The target is a cytoplasmic protein from Stappiaceae, possibly just one domain of it.

Target sequence: MNPDAVVAAHKLSTRQRQRYQNDTQVGCFYCEAVFLAKEIEEWCNEIGEREVTAMCPRCGIDSVISIQEVAELGVSGEEFPKLLKAMSRRWFRQ

Starting minibinder sequence: NLSKKEVKEIAREVKRIAIRLLKKTKSPKLKRKLKLAIRVAEIMENNPQPEFARQLRYYRELLEYVKSQ

Computed backbone of the complex, before any changes:
């Protein structure tokens, strides 16, 4: 996995609420679960904005990214699980 | 920004409050939030990551509000 994509994708894991739709395909790079954005039940805060950053519905960590947005970084939908695993190792040593 | 030690301290505080509130609450929705807060706190206590502690701060704020009611 391209290490530049791992770092760039991390920037997409905040303030997602207005960018996501119910059917947006997303995944968590802590627990590597893949699900639809409508499954997100809680959103945590950022500086100056309340309830805008997604929390994984499985593990609760604020580590959710979308397939569509990482496609703009050159990561295909088929590569998405590999990206989650690479990010898990980079940020959480899993 | 928080240090790893500060993340662990907040995690322990969140867990303590959440466990206590879980014993008192009857709301299934609040029970689910408290259980998730405990899970997040345990994750961050064992592997503190300051860059991913937003949800932990969120839970501390939420639990202090609930406690004050």
């Amino acid at each position: 996995m391209n290490p530049d994509a791992v770092v760039a994708a991390h920037k997409l894991s905040t303030r997602q609420r207005q960018r996501y739709q119910n059917d947006t395909q997303v995944g968590c790079f802590y627990c590597e679960a893949v699900f639809l954005a409508k499954e997100i039940e809680e959103w945590c805060n950022e500086i100056g904005e309340r309830e805008v950053t997604a929390m994984c519905p499985r593990c609760g960590i604020d580590s959710v990214i979308s397939i569509q947005e990482v496609a703009e970084l050159g990561v295909s939908g088929e590569e998405f699980p590999k990206l989650l695993k690479a990010m898990s190792r980079r940020w959480f040593r899993q | 920004n928080l240090s790893k030690k500060e993340v662990k301290e907040i995690a322990r505080e969140v867990k303590r409050i959440a466990i206590r509130l879980l014993k008192k609450t009857k709301s299934p929705k609040l029970k689910r939030k408290l259980k998730l807060a405990i899970r997040v706190a345990e994750i961050m206590e064992n592997n503190p990551q300051p860059e991913f502690a937003r949800q932990l701060r969120y839970y501390r704020e939420l639990l202090e509000y609930v406690k004050s009611q």

All structures and binding effects described here are computed, and none has been measured.

## Step 1: position 64

Problem: Starting from this binder as the reference, what does lysine in place of Glu64, in helix 3, do?

Solution: The change is expected to help. Neither side chain holds a lasting target contact, though the binder's Val40 now meets the target's Ile61. Charge reversal might suit the target's acidic patches, but no direct pairing shows this. The variant becomes the reference.

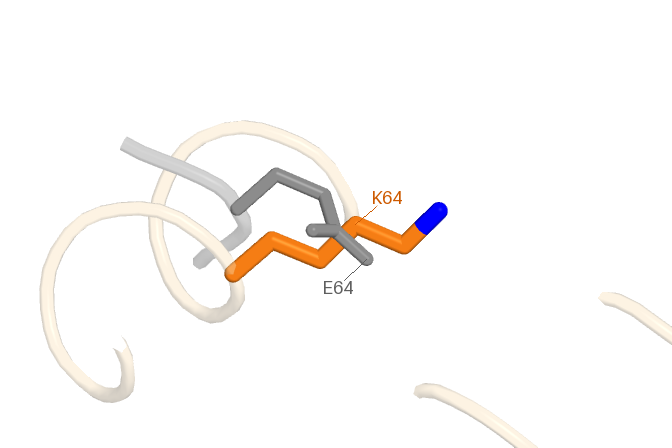
Lysine in place of Glu64, with the old side chain gray and the new one orange; target residues, blue in these close-ups, are too distant to appear. In every panel, a dashed line is a polar contact in that particular model; the text follows the consensus of the predictions, so the two can differ.

## Step 2: position 47

Problem: How does aspartate in place of Asn47, in the loop before helix 3, fare?

Solution: Computed binding goes down. Asparagine hydrogen-bonds to the backbone of the target's Phe92, whereas aspartate only rests against the target's Arg93. Losing the amide, a hydrogen-bond donor, may be the cost. Asn47 stays.

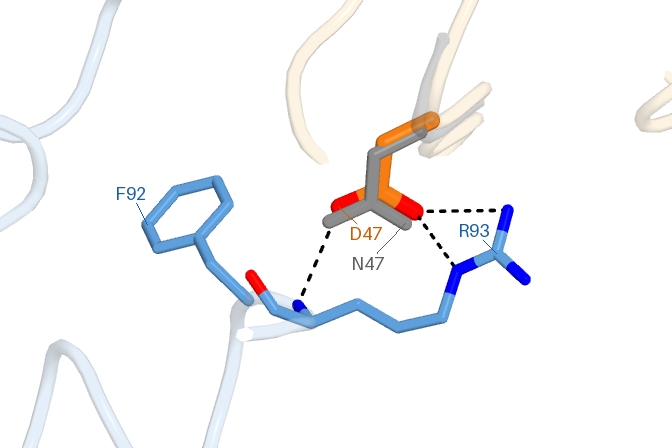
Aspartate in place of Asn47, beside target Phe92 and Arg93.

## Step 3: position 52

Problem: What follows from tyrosine in place of Phe52, in helix 3?

Solution: It is predicted to destabilize the complex greatly. Phenylalanine nestles among the target's His10, Phe29, Trp91 and Phe92, while the variant cannot be placed reliably. This aromatic pocket may lack room or a partner for a hydroxyl. The reference stands.

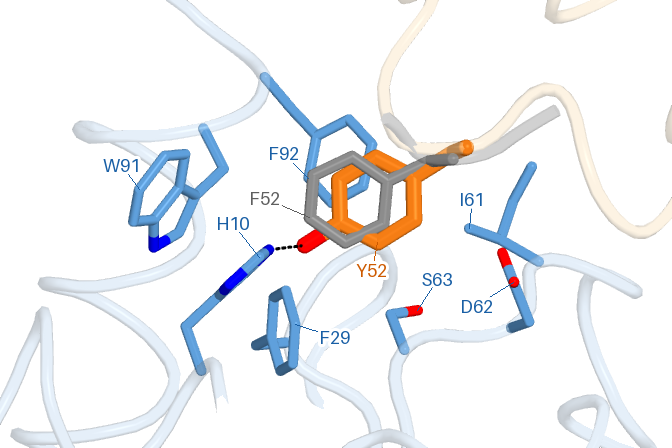
Tyrosine in place of Phe52, with target His10, Phe29, Trp91 and Phe92 among the residues shown.

## Step 4: position 58

Problem: What is the effect of aspartate in place of Tyr58, in helix 3?

Solution: This change is expected to hurt. Tyrosine covers the target's Cys44 and Met55; aspartate instead touches the target's Asn45 and hydrogen-bonds to its backbone. The binder's Leu36 and Gln55 also lose target Cys59 and Ile61, respectively. The new bond apparently cannot repay the lost packing, so Tyr58 remains.

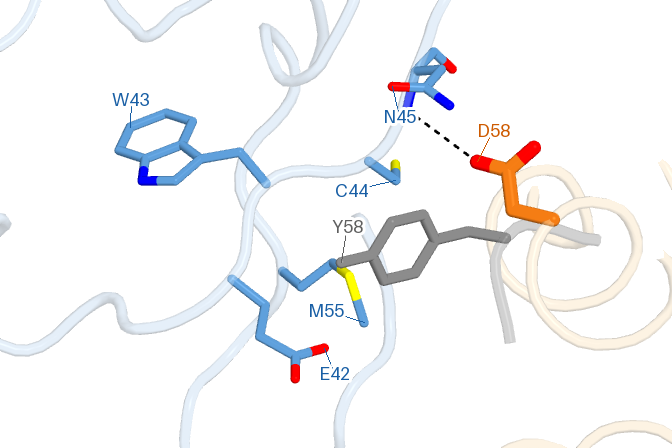
Aspartate in place of Tyr58, near target Cys44, Asn45 and Met55.

## Step 5: position 52

Problem: How does the binder fare with tryptophan in place of Phe52?

Solution: Computed binding falls sharply, and no dependable arrangement of the chains emerges. Tryptophan is aromatic too, but its double ring probably fits poorly between the target's His10, Phe29, Trp91 and Phe92. Phe52 is kept.

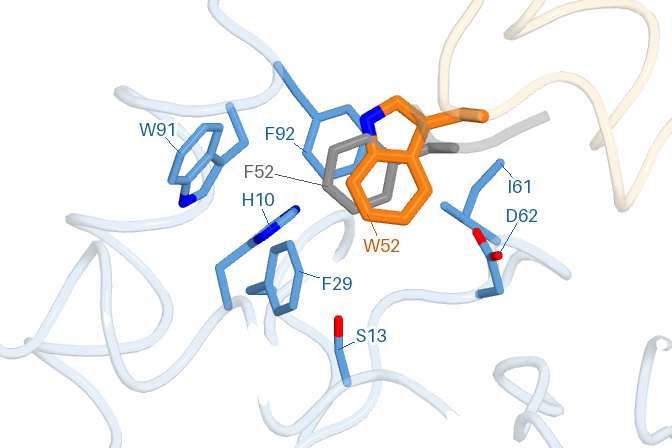
Tryptophan in place of Phe52, near target His10, Phe29, Trp91 and Phe92.

## Step 6: position 47

Problem: What happens with arginine in place of the loop's Asn47?

Solution: The change is expected to hurt badly. Asparagine's bond to the target's Phe92 backbone gives way to a complex too uncertain to read. Since aspartate also fares poorly, a compact, neutral side chain seems to suit this spot. The reference is unchanged.

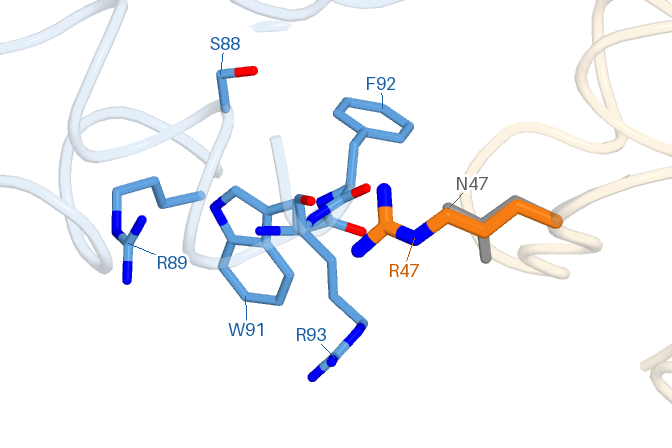
Arginine in place of Asn47, laid onto the earlier design's pose near target Arg89, Phe92 and Arg93.

## Step 7: position 54

Problem: What comes of tyrosine in place of Arg54, in helix 3?

Solution: Strong destabilization of the complex is predicted. Arginine lies against the target's Glu46 and Asp62 and forms salt bridges with them. Tyrosine cannot offer that charge pairing, which may be why the variant finds no convincing placement. Arg54 stays.

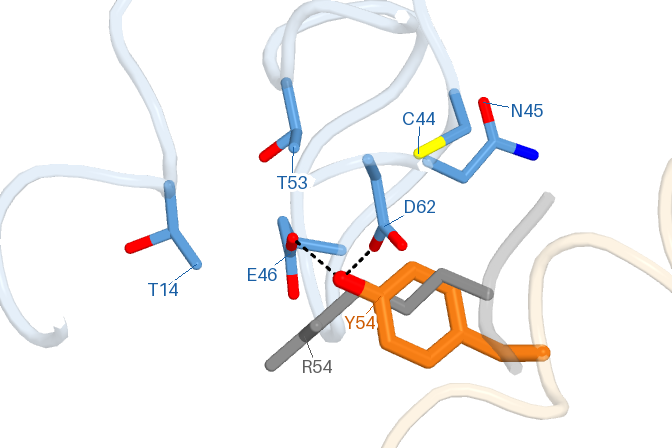
Tyrosine in place of Arg54, near target Glu46 and Asp62.

## Step 8: position 53

Problem: Which way does isoleucine in place of Ala53, in helix 3, move the prediction?

Solution: Computed binding goes down. Alanine just grazes the target's Asp62, and isoleucine keeps no stable contact. The binder's Gln49 gains a hydrogen bond to the target's Trp91 backbone, but its Arg39 loses one to the target's Arg58 backbone and its Val40 leaves target Ile61. The added bulk may nudge the helices. Alanine is retained.

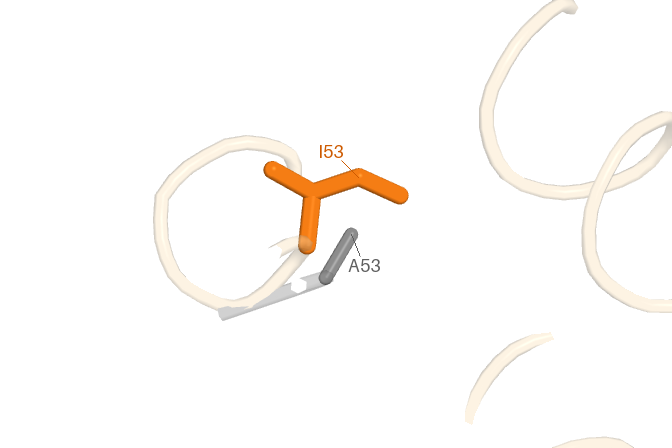
Isoleucine in place of Ala53, with no target residue near enough to draw.

## Step 9: position 52

Problem: What does leucine in place of Phe52 do?

Solution: It is expected to hurt severely, leaving the binder's position on the target uncertain. Leucine is hydrophobic but lacks the flat ring that phenylalanine presents to the target's His10, Phe29, Trp91 and Phe92, so shape likely matters. The reference holds.

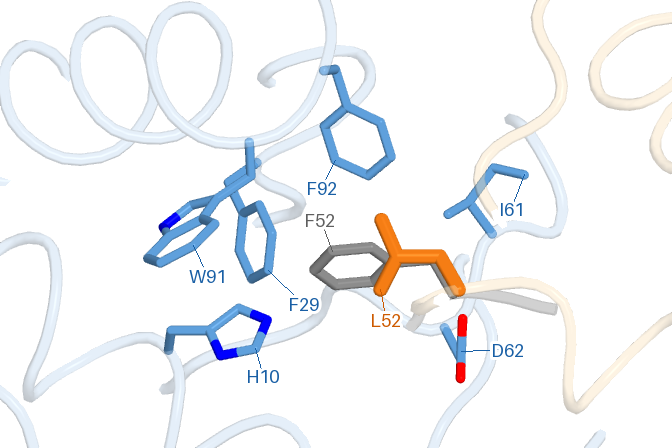
Leucine in place of Phe52, near target His10, Phe29, Trp91 and Phe92.

## Step 10: position 36

Problem: How does valine in place of Leu36, in helix 2, turn out?

Solution: Computed binding drops steeply. Leucine sits against the target's Cys59 and Gly60; with valine, no trustworthy complex results. Valine is shorter and less favorable in helices, and either trait could contribute. Leu36 remains.

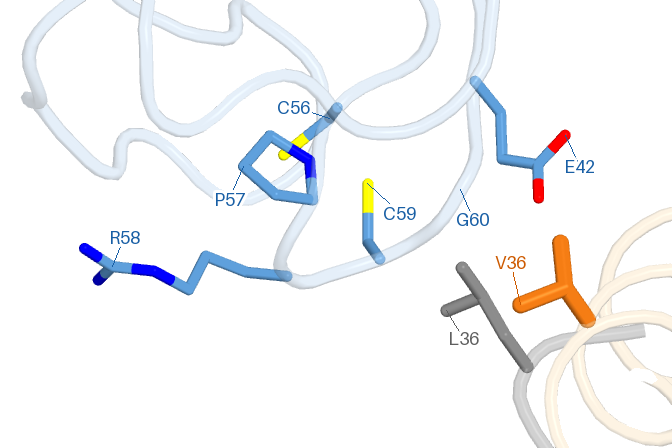
Valine in place of Leu36, near target Glu42, Cys59 and Gly60.

## Step 11: position 55

Problem: What results from asparagine in place of Gln55, in helix 3?

Solution: The change is predicted to destabilize the complex. Glutamine reaches the target's Met55 and Ile61. Asparagine keeps the methionine contact and hydrogen-bonds to the target's Gly60 backbone, but loses the isoleucine. Reach appears to count for more than that bond, and Gln55 is kept.

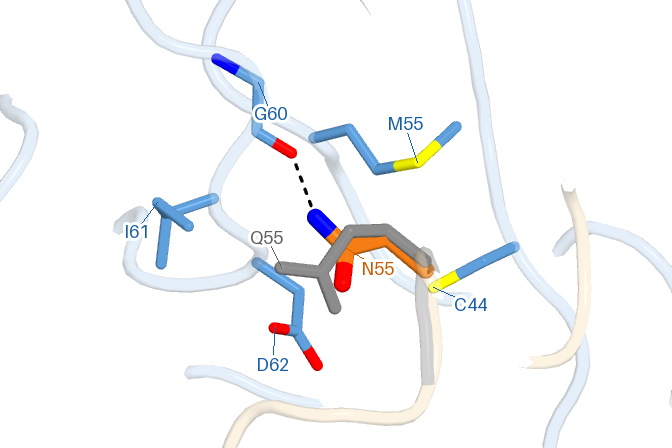
Asparagine in place of Gln55, beside target Met55, Gly60 and Ile61.

## Step 12: position 52

Problem: What is the outcome with methionine in place of Phe52?

Solution: Computed binding goes far down, with no credible docking of the variant. A flexible chain seems unable to replace the ring amid the target's His10, Phe29, Trp91 and Phe92. With tyrosine, tryptophan and leucine also faring badly, the pocket appears to select phenylalanine's particular size and shape. Phe52 stays.

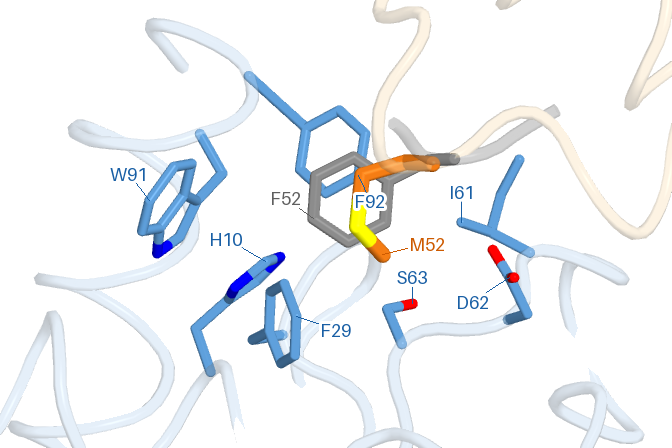
Methionine in place of Phe52, near target His10, Phe29, Trp91 and Phe92.

## Step 13: position 49

Problem: How does histidine in place of Gln49, in the loop before helix 3, fare?

Solution: Computed binding goes up. Both side chains lean on the target's Phe92, and histidine's ring may suit that aromatic neighbor better. However, the binder's Val40 loses target Ile61 and its Asn47 loses the bond to the target's Phe92 backbone, so contacts alone do not explain the gain. His49 joins Lys64 in the reference.

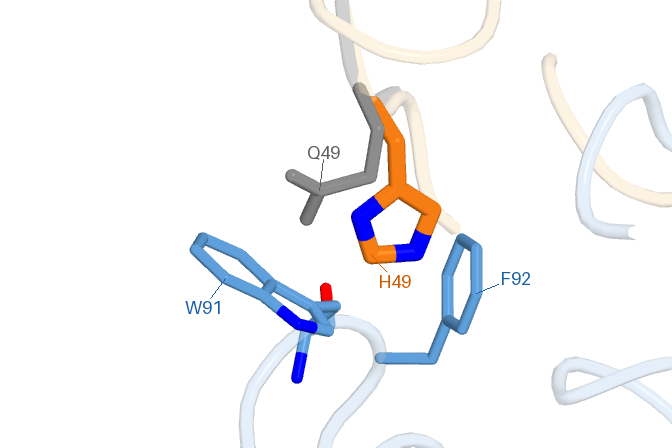
Histidine in place of Gln49, beside target Trp91 and Phe92.

## Step 14: position 62

Problem: What does phenylalanine in place of the binder's Leu62, in helix 3, bring?

Solution: It is expected to hurt. Neither residue touches the target consistently, yet the binder's Tyr58 parts from target Met55 and its Tyr59 from target Glu42. The larger ring may disturb how the helix sits. Leucine remains.

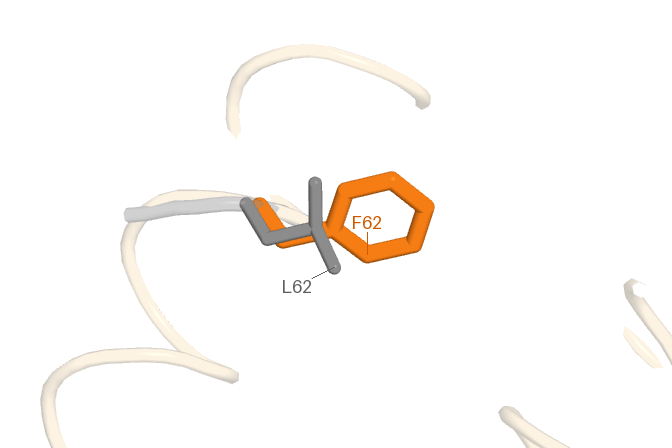
Phenylalanine in place of Leu62, with no target residue close enough to show.

## Step 15: position 43

Problem: What happens with valine in place of Ile43, in helix 2?

Solution: The complex is predicted to be much less stable. Isoleucine contacts the target's Tyr30 and Ile61, while the variant has no well-defined placement. Valine is just one carbon smaller, suggesting that this hydrophobic patch needs close filling. The reference keeps Ile43.

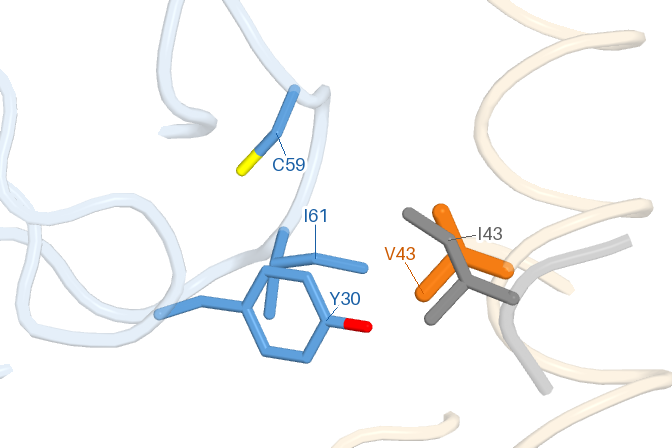
Valine in place of Ile43, near target Tyr30, Cys59 and Ile61.

## Step 16: position 14

Problem: What is the effect of phenylalanine in place of Val14, in helix 1?

Solution: Computed binding rises greatly. Neither residue has a persistent target contact, but the binder shifts on the target. Its Leu36 moves from target Gly60 to Glu42 and Met55, its Ile43 gains target Cys59, and its Arg39 lets go of target Cys59 and the Arg58 backbone. The ring may act indirectly by repacking the binder's helices. Phe14 is carried into the reference.

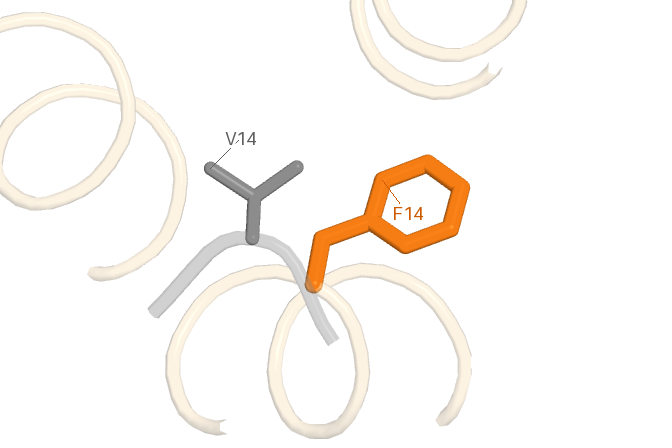
Phenylalanine in place of Val14, with no target residue within drawing range.

## Step 17: position 51

Problem: How does aspartate in place of Glu51, in helix 3, turn out?

Solution: The change is expected to hurt. Both residues hydrogen-bond to the target's His10 and touch its Phe92, but aspartate trades packing against His10 for target Trp91. The binder's Arg54 gains a hydrogen bond to target Ser13, while its Asn47 loses one to target Tyr30. Glutamate's extra length may give the better fit, and it stays.

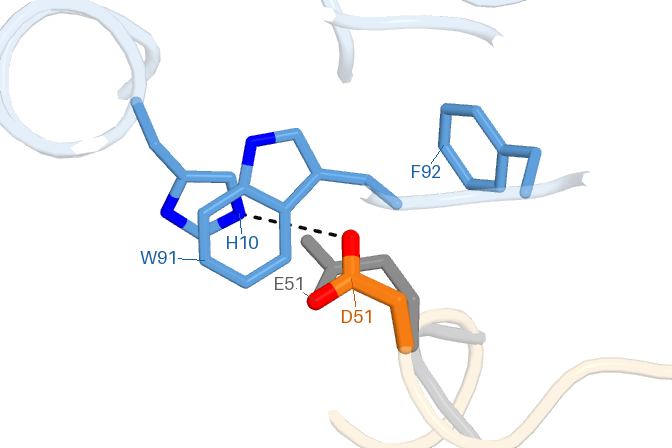
Aspartate in place of Glu51, beside target His10, Trp91 and Phe92.

## What this target wants

The best design, from step 16, carries Phe14, His49 and Lys64. Its interface is modelled with confidence, and its predicted binding is far better than at the start.

Final sequence: NLSKKEVKEIAREFKRIAIRLLKKTKSPKLKRKLKLAIRVAEIMENNPHPEFARQLRYYRELLKYVKSQ

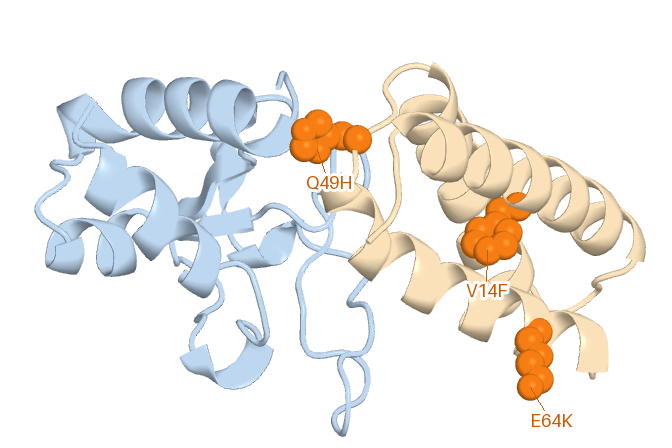
The final complex, with the target pale blue, the binder pale orange and the changed side chains as orange spheres.

The predictions favor a closely fitted hydrophobic center. In the final complex, the binder's Phe52 meets target Tyr30, Ile61 and Phe92, its Ile43 meets target Tyr30 and Cys59, and its Leu36 meets target Glu42 and Met55. The ring of binder Tyr58 lies against target Cys44 and Asn45.

Around this center, they favor polar side chains of suitable length and charge: Arg54 pairing with target Asp62, Glu51 bonding to target His10, Gln55 reaching the target's Gly60 and Asp62 backbone, and neutral Asn47 bonding to target Tyr30. Binder His49 suits target Trp91 and Phe92. Away from the interface, Phe14 and Lys64 are favored, apparently indirectly.

The predictions argue against replacing the binder's Phe52, shortening its residues 36, 43, 51 or 55, placing charge at 47, removing the charge at 54 or the ring at 58, and adding bulk at 53 or 62.